The starting design is a 63-residue helical minibinder, set against the catalytic domain of a dual specificity phosphatase from Actinomycetes. All structures and changes in binding described here are computed, not measured.

Target: MADRPSFEFATVSAVTDRVWIGGDLSIHRSDLARQQADELVEHGLTHVVDCRSELDDAVRWRRHPAVDYLNHPMDDAGQEVPDEWFDEAVEHLQTALLDPAAVVLTHCHAGVNRGPSLGFALLLAEGWDPVEAIGRIRSARLIAHTFYAEQALRWHHERTGTPAAQRRDERAALTEWRRRHPVSLRHVMGR

Starting binder: SILDLTQEDLQKMNALQLAELADEAREQEQENKGTPLQQEYHQLYVRVFKVWMRKAGELGYRF

Backbone model:
């Protein structure tokens, strides 16, 4: 069984030992934000891709200069995500993972849509079956709705020239899995 | 039926109402698996989710 860390302070979930997803560092409590970042680095974090368009944590990550921090923003409005957004972020992350010691985090505010969707795209690019990838994300993080997952799969199929029959089968399987395993939006709002 | 709700109807609902509607749409999609209604409930969910994200964002929620 793979050893996947769990975190006491950081709102982060390890999908694999080297690919983590989650929410942001505390916005309102600087002491907690520092504690969260320290915890992540202590567990081996080396690269952060922050999908938030609303905030940029470059200053906060200066305390950990060994961590590669990239703000790679997207809105979270249910919009079409440009293929270039996935291209750039996944290339950055795959380059990082060439180092066997690298541990990458893709995150947004609450770790519901943007960060998990980029994490899903990365797993596809790393050769994961789509249903295995989304299932692993959900088992690691119950609130990971991952709204942009079908867009990531479409992006992946286009970039790899996947045969039409395989595209159809994988899209259907992903959509069916997500229908059977819904994330409650009331729960996401934190009742 | 919730399938009769128009986009204008959704725009008038608050974020909590939309979250409840989205959860109901998912439940109905599952309950109607294998029928023509399955796809209609799926499309309702997508429309509701988009409005919900906007409305929740207006209240200060971020995801």
């Amino acid at each position: 069984m793979a050893d996947r860390p769990s975190f006491e302070f950081a709102t982060v979930s390890a999908v694999t030992d080297r690919v983590w997803i989650g929410g942001d560092l505390s916005i309102h409590r600087s002491d907690l934000a520092r504690q969260q970042a320290d915890e992540l680095v202590e567990h081996g974090l080396t690269h952060v891709v922050d999908c938030r368009s609303e905030l940029d944590d470059a200053v906060r990550w200066r305390r950990h200069p060994a961590v590669d921090y990239l703000n790679h923003p997207m809105d979270d409005a249910g919009q079409e995500v440009p293929d270039e957004w996935f291209d750039e972020a996944v290339e950055h992350l795959q380059t990082a993972l060439l180092d066997p010691a690298a541990v990458v985090l893709t995150h947004c505010h609450a770790g519901v849509n943007r960060g998990p969707s980029l994490g899903f795209a990365l797993l596809l690019a790393e050769g994961w079956d789509p249903v295995e990838a989304i299932g692993r994300i959900r088992s690691a993080r119950l609130i990971a709705h991952t709204f942009y997952a079908e867009q990531a799969l479409r992006w992946h199929h286009e970039r790899t020239g996947t045969p039409a029959a395989q595209r159809r089968d994988e899209r259907a399987a992903l959509t069916e899995w997500r229908r059977r395993h819904p994330v409650s939006l009331r729960h996401v709002m934190g009742r | 039926s919730i399938l009769d709700l128009t986009q204008e109807d959704l725009q008038k609902m608050n974020a909590l109402q939309l979250a409840e509607l989205a959860d109901e749409a998912r439940e109905q999609e599952q309950e109607n698996k294998g029928t023509p209604l399955q796809q209609e409930y799926h499309q309702l969910y997508v429309r509701v989710f988009k409005v919900w994200m906007r409305k929740a964002g207006e209240l200060g929620y971020r995801f």

The binder sits on the target through its second and third helices and its C-terminal tail. On helix 2, A19 and A22 rest against target L185, D23 hydrogen-bonds to target S184 and the L185 backbone, and D23 and E29 form salt bridges with target R186 and R179, respectively. On helix 3, Y45 hydrogen-bonds to target H145, F49 and W52 close in on target L185, and M53 lies against target D76 and A77. In the tail, F63 pairs its backbone with that of target A110 and G111. Every edit is made in the binder.

The E20D mutation is predicted to boost affinity for the target. On helix 2, E20 only leans against target R186, whereas D20 forms a salt bridge with it, and binder D23 gives up its own bridge to that arginine. The charge is unchanged, so the shorter side chain may simply place the carboxylate better. E20D joins the running best.

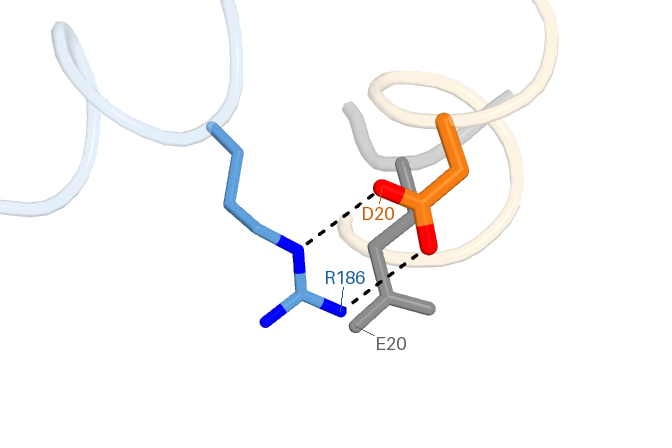
E20D beside target R186, with the old side chain in gray, the new one in orange and the target in blue. Throughout, dashed lines are the polar contacts of just the one model drawn; the description keeps to bonds found in a majority of the models.

E29D/Y45A in the binder is expected to lower affinity for the target. The variant has no reliable pose, so its contacts cannot be read. It shortens the helix 2 acid that pairs with target R179 and removes the helix 3 ring that hydrogen-bonds to target H145. Either change could be responsible, and neither is kept.

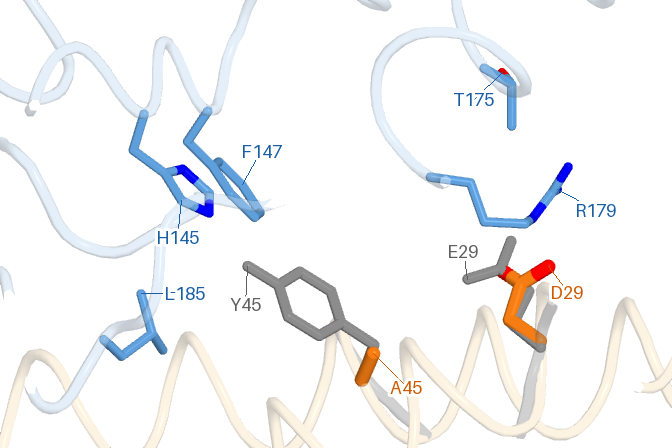
E29D/Y45A laid onto the earlier design's pose, with target H145, F147, T175, R179 and L185.

M53R — predicted call: worse. Methionine here on helix 3 lies against target D76 and A77. An arginine could in principle pair with that aspartate, but this variant settles into no dependable pose, and the contacts offer no explanation. The running best keeps M53.

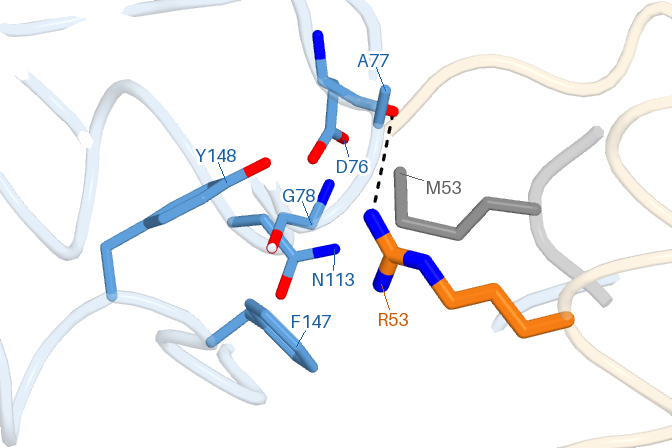
M53R near target D76, A77, G78, N113, F147 and Y148.

V46E is likely a wash. Neither valine nor glutamate at this helix 3 position holds a steady contact with the target. Elsewhere, binder D23 and R26 gain hydrogen bonds to the target backbone while binder K33 loses a salt bridge with target E176, with no net predicted benefit. V46 stays.

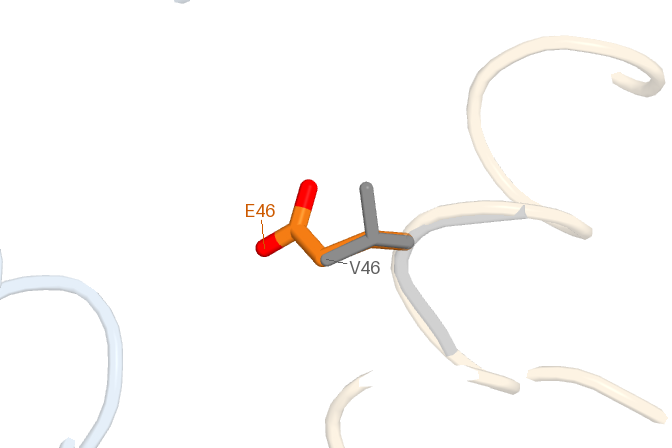
V46E, with the old binder laid onto the new pose and no target residue close enough to draw.

The W52M mutation compromises predicted affinity for the target. The tryptophan on helix 3 covers target L185 and M189, and with methionine the binder's placement becomes uncertain. A thin, flexible chain probably cannot replace a broad ring on this hydrophobic patch. W52 is retained.

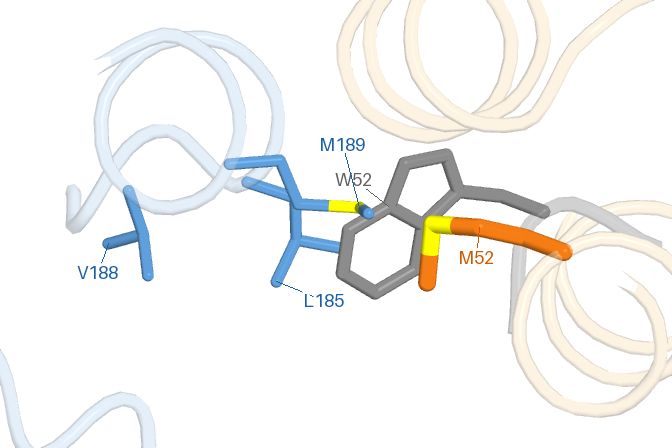
W52M near target L185, V188 and M189.

E29Q in the binder is expected to raise affinity for the target by a wide margin. E29 has a salt bridge with target R179, while neutral Q29 only grazes R179 and P182. Along the same helix, binder D23 regains its bridge to target R186 and adds a hydrogen bond to that residue's backbone, although binder Y45 loses its bond to target H145. Giving up one charge pair may let helix 2 seat better as a whole, but the local contacts alone do not explain the gain. E29Q is carried forward.

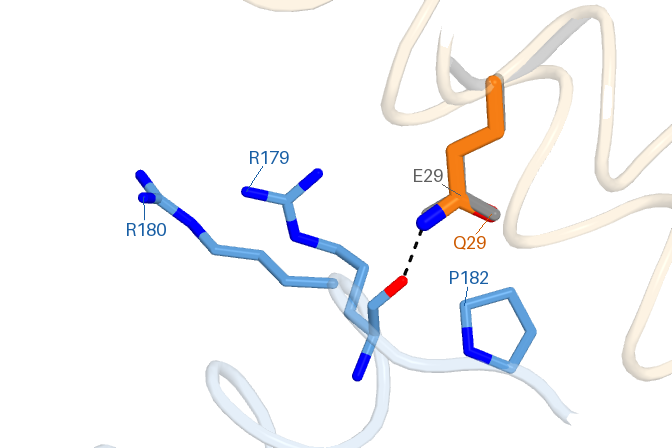
E29Q, with the old binder laid onto the new pose, beside target R179, R180 and P182.

Q30D/Q38D — predicted call: better. Q30 hydrogen-bonds to the backbone of target R180, and D30 has no lasting contact. On helix 3, Q38 hydrogen-bonds to target R179, whereas D38 forms salt bridges with both R179 and R180. An acid facing adjacent arginines is a plausible source of the gain, though the edits are not tested separately. Both enter the running best.

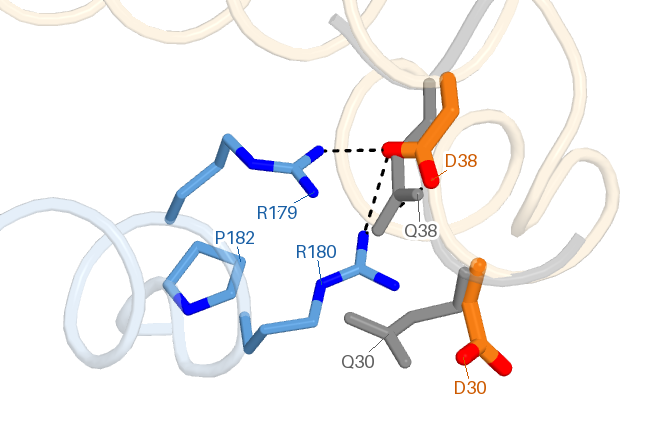
Q30D/Q38D with target R179, R180 and P182.

H42E/F63W is likely a major setback. H42 on helix 3 rests against target R179, but E42 leaves that arginine despite its complementary charge and just brushes target T175. In the tail, W63 keeps the backbone bonds and the packing on target V112 and V188, and also reaches D76. Binder D23 and R26 lose hydrogen bonds to the target backbone, suggesting a disturbance that extends to helix 2. The blame cannot be divided, and both edits are dropped.

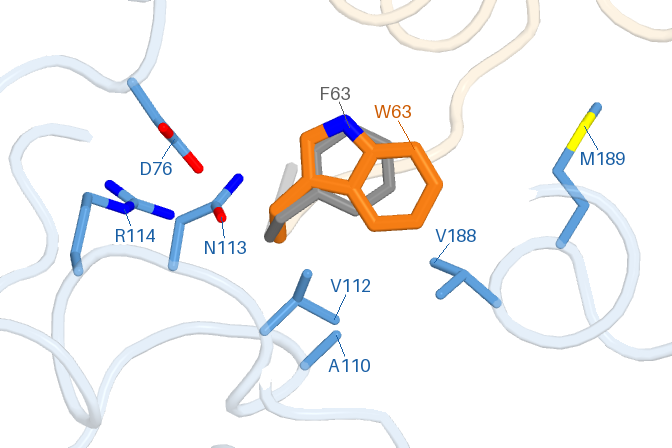
The F63W edit among target D76, A110, V112, N113, R114, V188 and M189.

The A22L mutation sharply compromises affinity for the target in the prediction. A22 fits against target L185, yet the larger leucine hardly reaches it. Binder A19 also loses L185, and binder D23 loses its hydrogen bonds to the backbone of target L185 and R186. The likely reading is that the extra bulk pushes helix 2 out of its close fit. A22 stays.

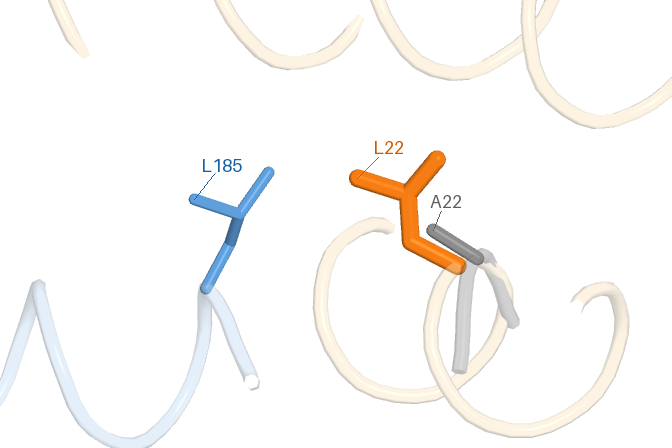
A22L beside target L185, with the old binder laid onto the new pose.

E27Y in the binder is expected to leave affinity for the target intact. Although it is on helix 2, this position makes no persistent contact as either an acid or an aromatic, so the ring apparently has nothing to work with. The edit is not adopted.

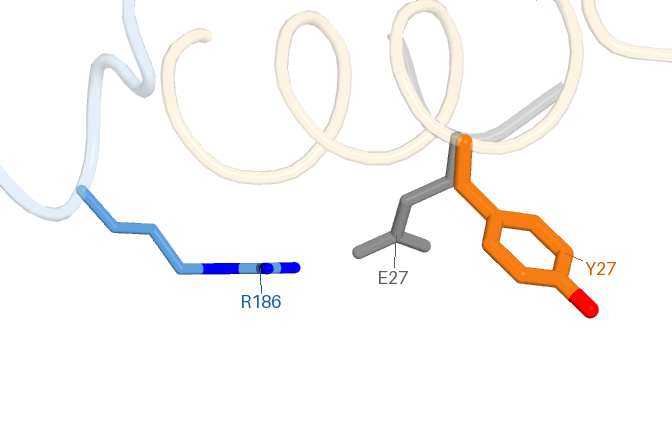
E27Y and target R186.

R26K — predicted call: no difference. R26 on helix 2 lies along target P182, V183 and S184 and hydrogen-bonds to the P182 backbone. Lysine keeps only the packing on P182, which suggests that the arginine's further contacts add little. The running best retains R26.

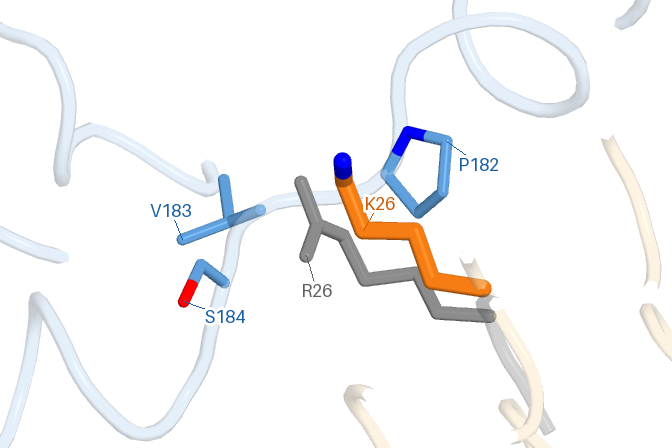
R26K alongside target P182, V183 and S184.

M53L is likely neither a gain nor a loss. In the running best, M53 touches target F147 as well as D76 and A77. Leucine holds on to D76 and A77 and lets go of F147, an exchange of nonpolar side chains that the site seems to tolerate. M53 remains.

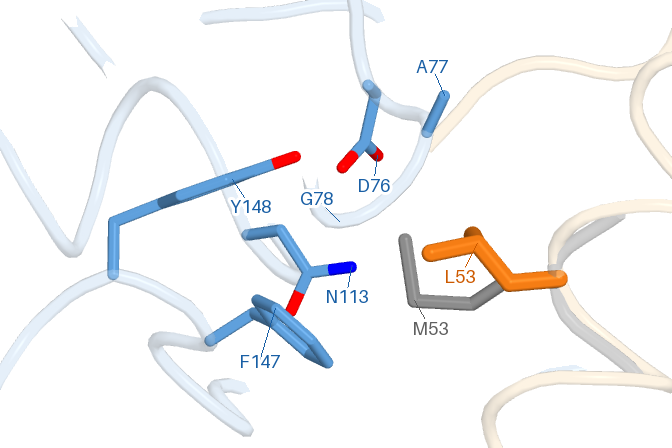
M53L near target D76, A77, G78, N113, F147 and Y148.

The R62E mutation is predicted to spare affinity for the target. R62 in the tail lies against target E54 and H109, while E62 makes only a glancing contact with target V188. The pose shifts, and binder F63 loses its packing on target V112 and V188. That so much changes at no clear cost hints that the tail has some freedom. The edit is set aside.

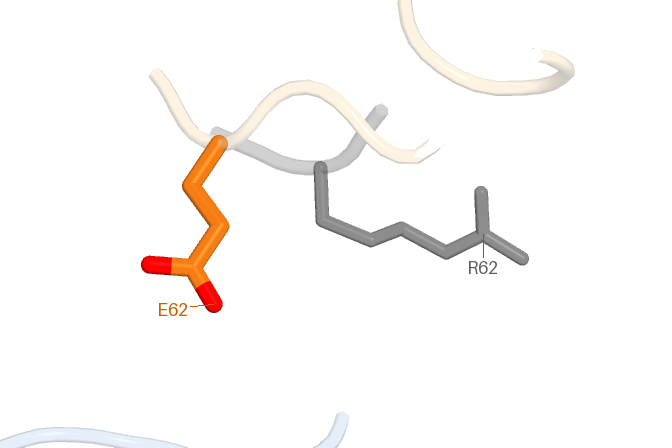
R62E, with the old binder laid onto the new pose and no target residue near enough to show.

K50Q in the binder is expected to leave affinity about where it is. K50 on helix 3 leans on target F147, and glutamine scarcely meets that ring. Neither the contact nor the positive charge appears to matter much. K50 stays.

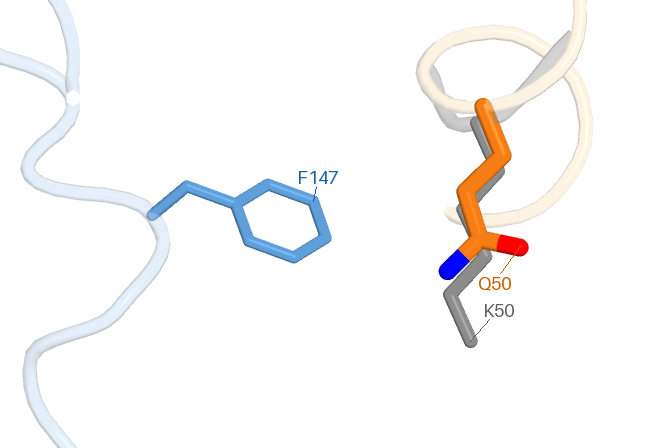
K50Q beside target F147.

Y45M — predicted call: much worse. In the running best, Y45 sits against target P182 and hydrogen-bonds to the V183 backbone. Methionine offers neither a ring nor a hydroxyl, and no trustworthy pose emerges. The earlier variant containing Y45A also lost its pose, consistent with tyrosine acting as an anchor. Y45 is retained.

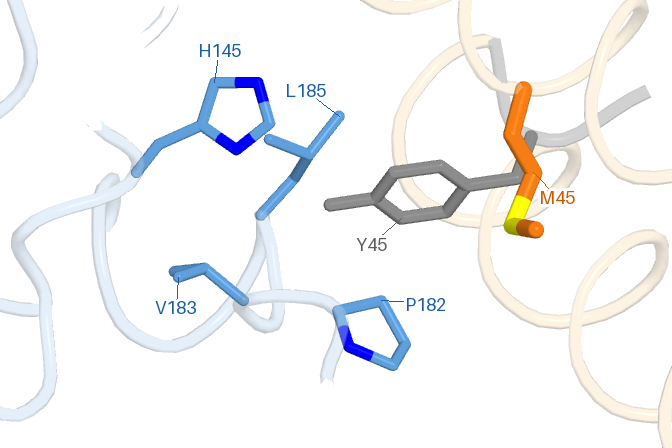
Y45M near target H145, P182, V183 and L185.

H42V is likely a setback. Valine still touches target R179, as histidine does, so the contacts do not explain the drop. A flat, polar ring may suit the arginine better than a small branched group, which would also fit the poor showing of the variant containing H42E. H42 stays.

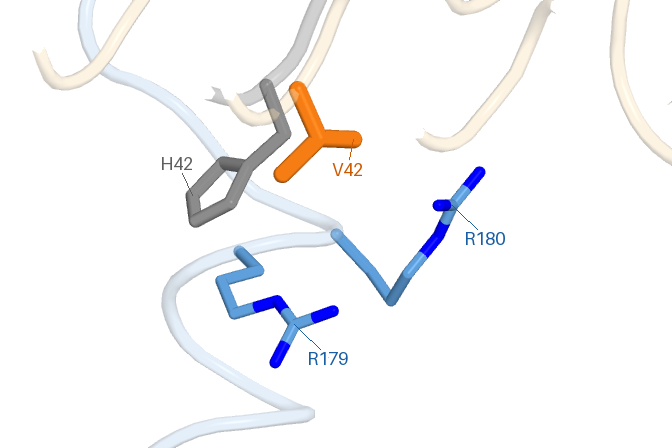
H42V with target R179 and R180.

The M53R mutation, now made on the current running best, is predicted to boost affinity for the target. Like methionine, R53 packs against target D76 and F147. It gives up A77 but adds a salt bridge with D76 and hydrogen bonds to the D76 backbone and target Y148. The same edit fared worse before E29Q and Q30D/Q38D were in place, so those edits may provide a seating from which the arginine can reach its partners. M53R is kept.

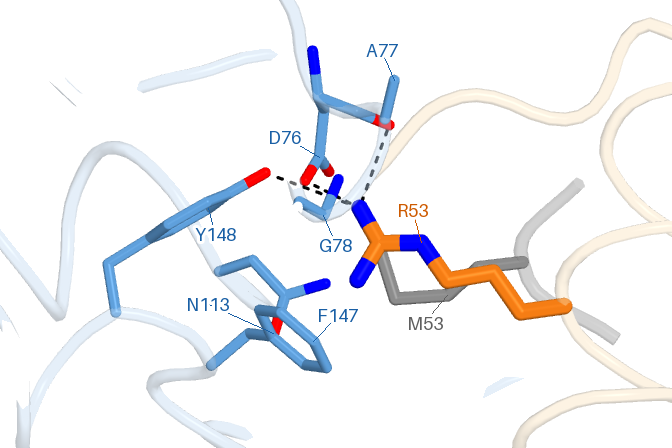
M53R in the later background, with target D76, A77, G78, N113, F147 and Y148.

The overall best design carries E20D/E29Q/Q30D/Q38D/M53R. It is predicted to bind far better than the start, and its interface is modelled with confidence.

Final binder: SILDLTQEDLQKMNALQLADLADEAREQQDENKGTPLDQEYHQLYVRVFKVWRRKAGELGYRF

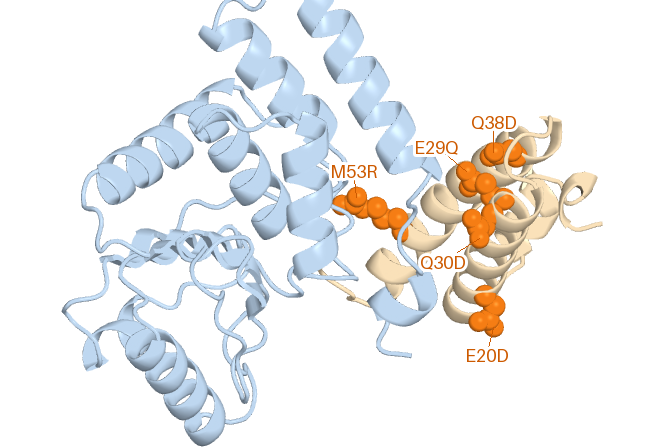
The final complex, with the target in pale blue, the binder in pale orange and the side chains that differ from the start as orange spheres.

The predictions favor a close nonpolar fit around target L185, with small A19 and A22 on helix 2 and aromatic F49 and W52 on helix 3, the tryptophan also covering target V188 and M189. Binder D23 and Y45 hold the target backbone from V183 to R186, and F63 pairs with the backbone from A110 to V112, though neither D23 nor F49 is itself varied.

Around that core, the predictions favor carefully placed charges: aspartate at binder position 20 for target R186, aspartate at 38 (tested only together with D30) for target R179 and R180, and arginine at 53 for target D76 once the other edits are present. Near target R179, they prefer neutral glutamine at 29 and histidine at 42, so an arginine on the target does not always call for an acid. The substitutions tried at binder positions 26, 27, 46, 50 and 62 make little predicted difference. The changes to avoid are added bulk at 22, loss of the ring at 42, 45 or 52, and the H42E/F63W pair.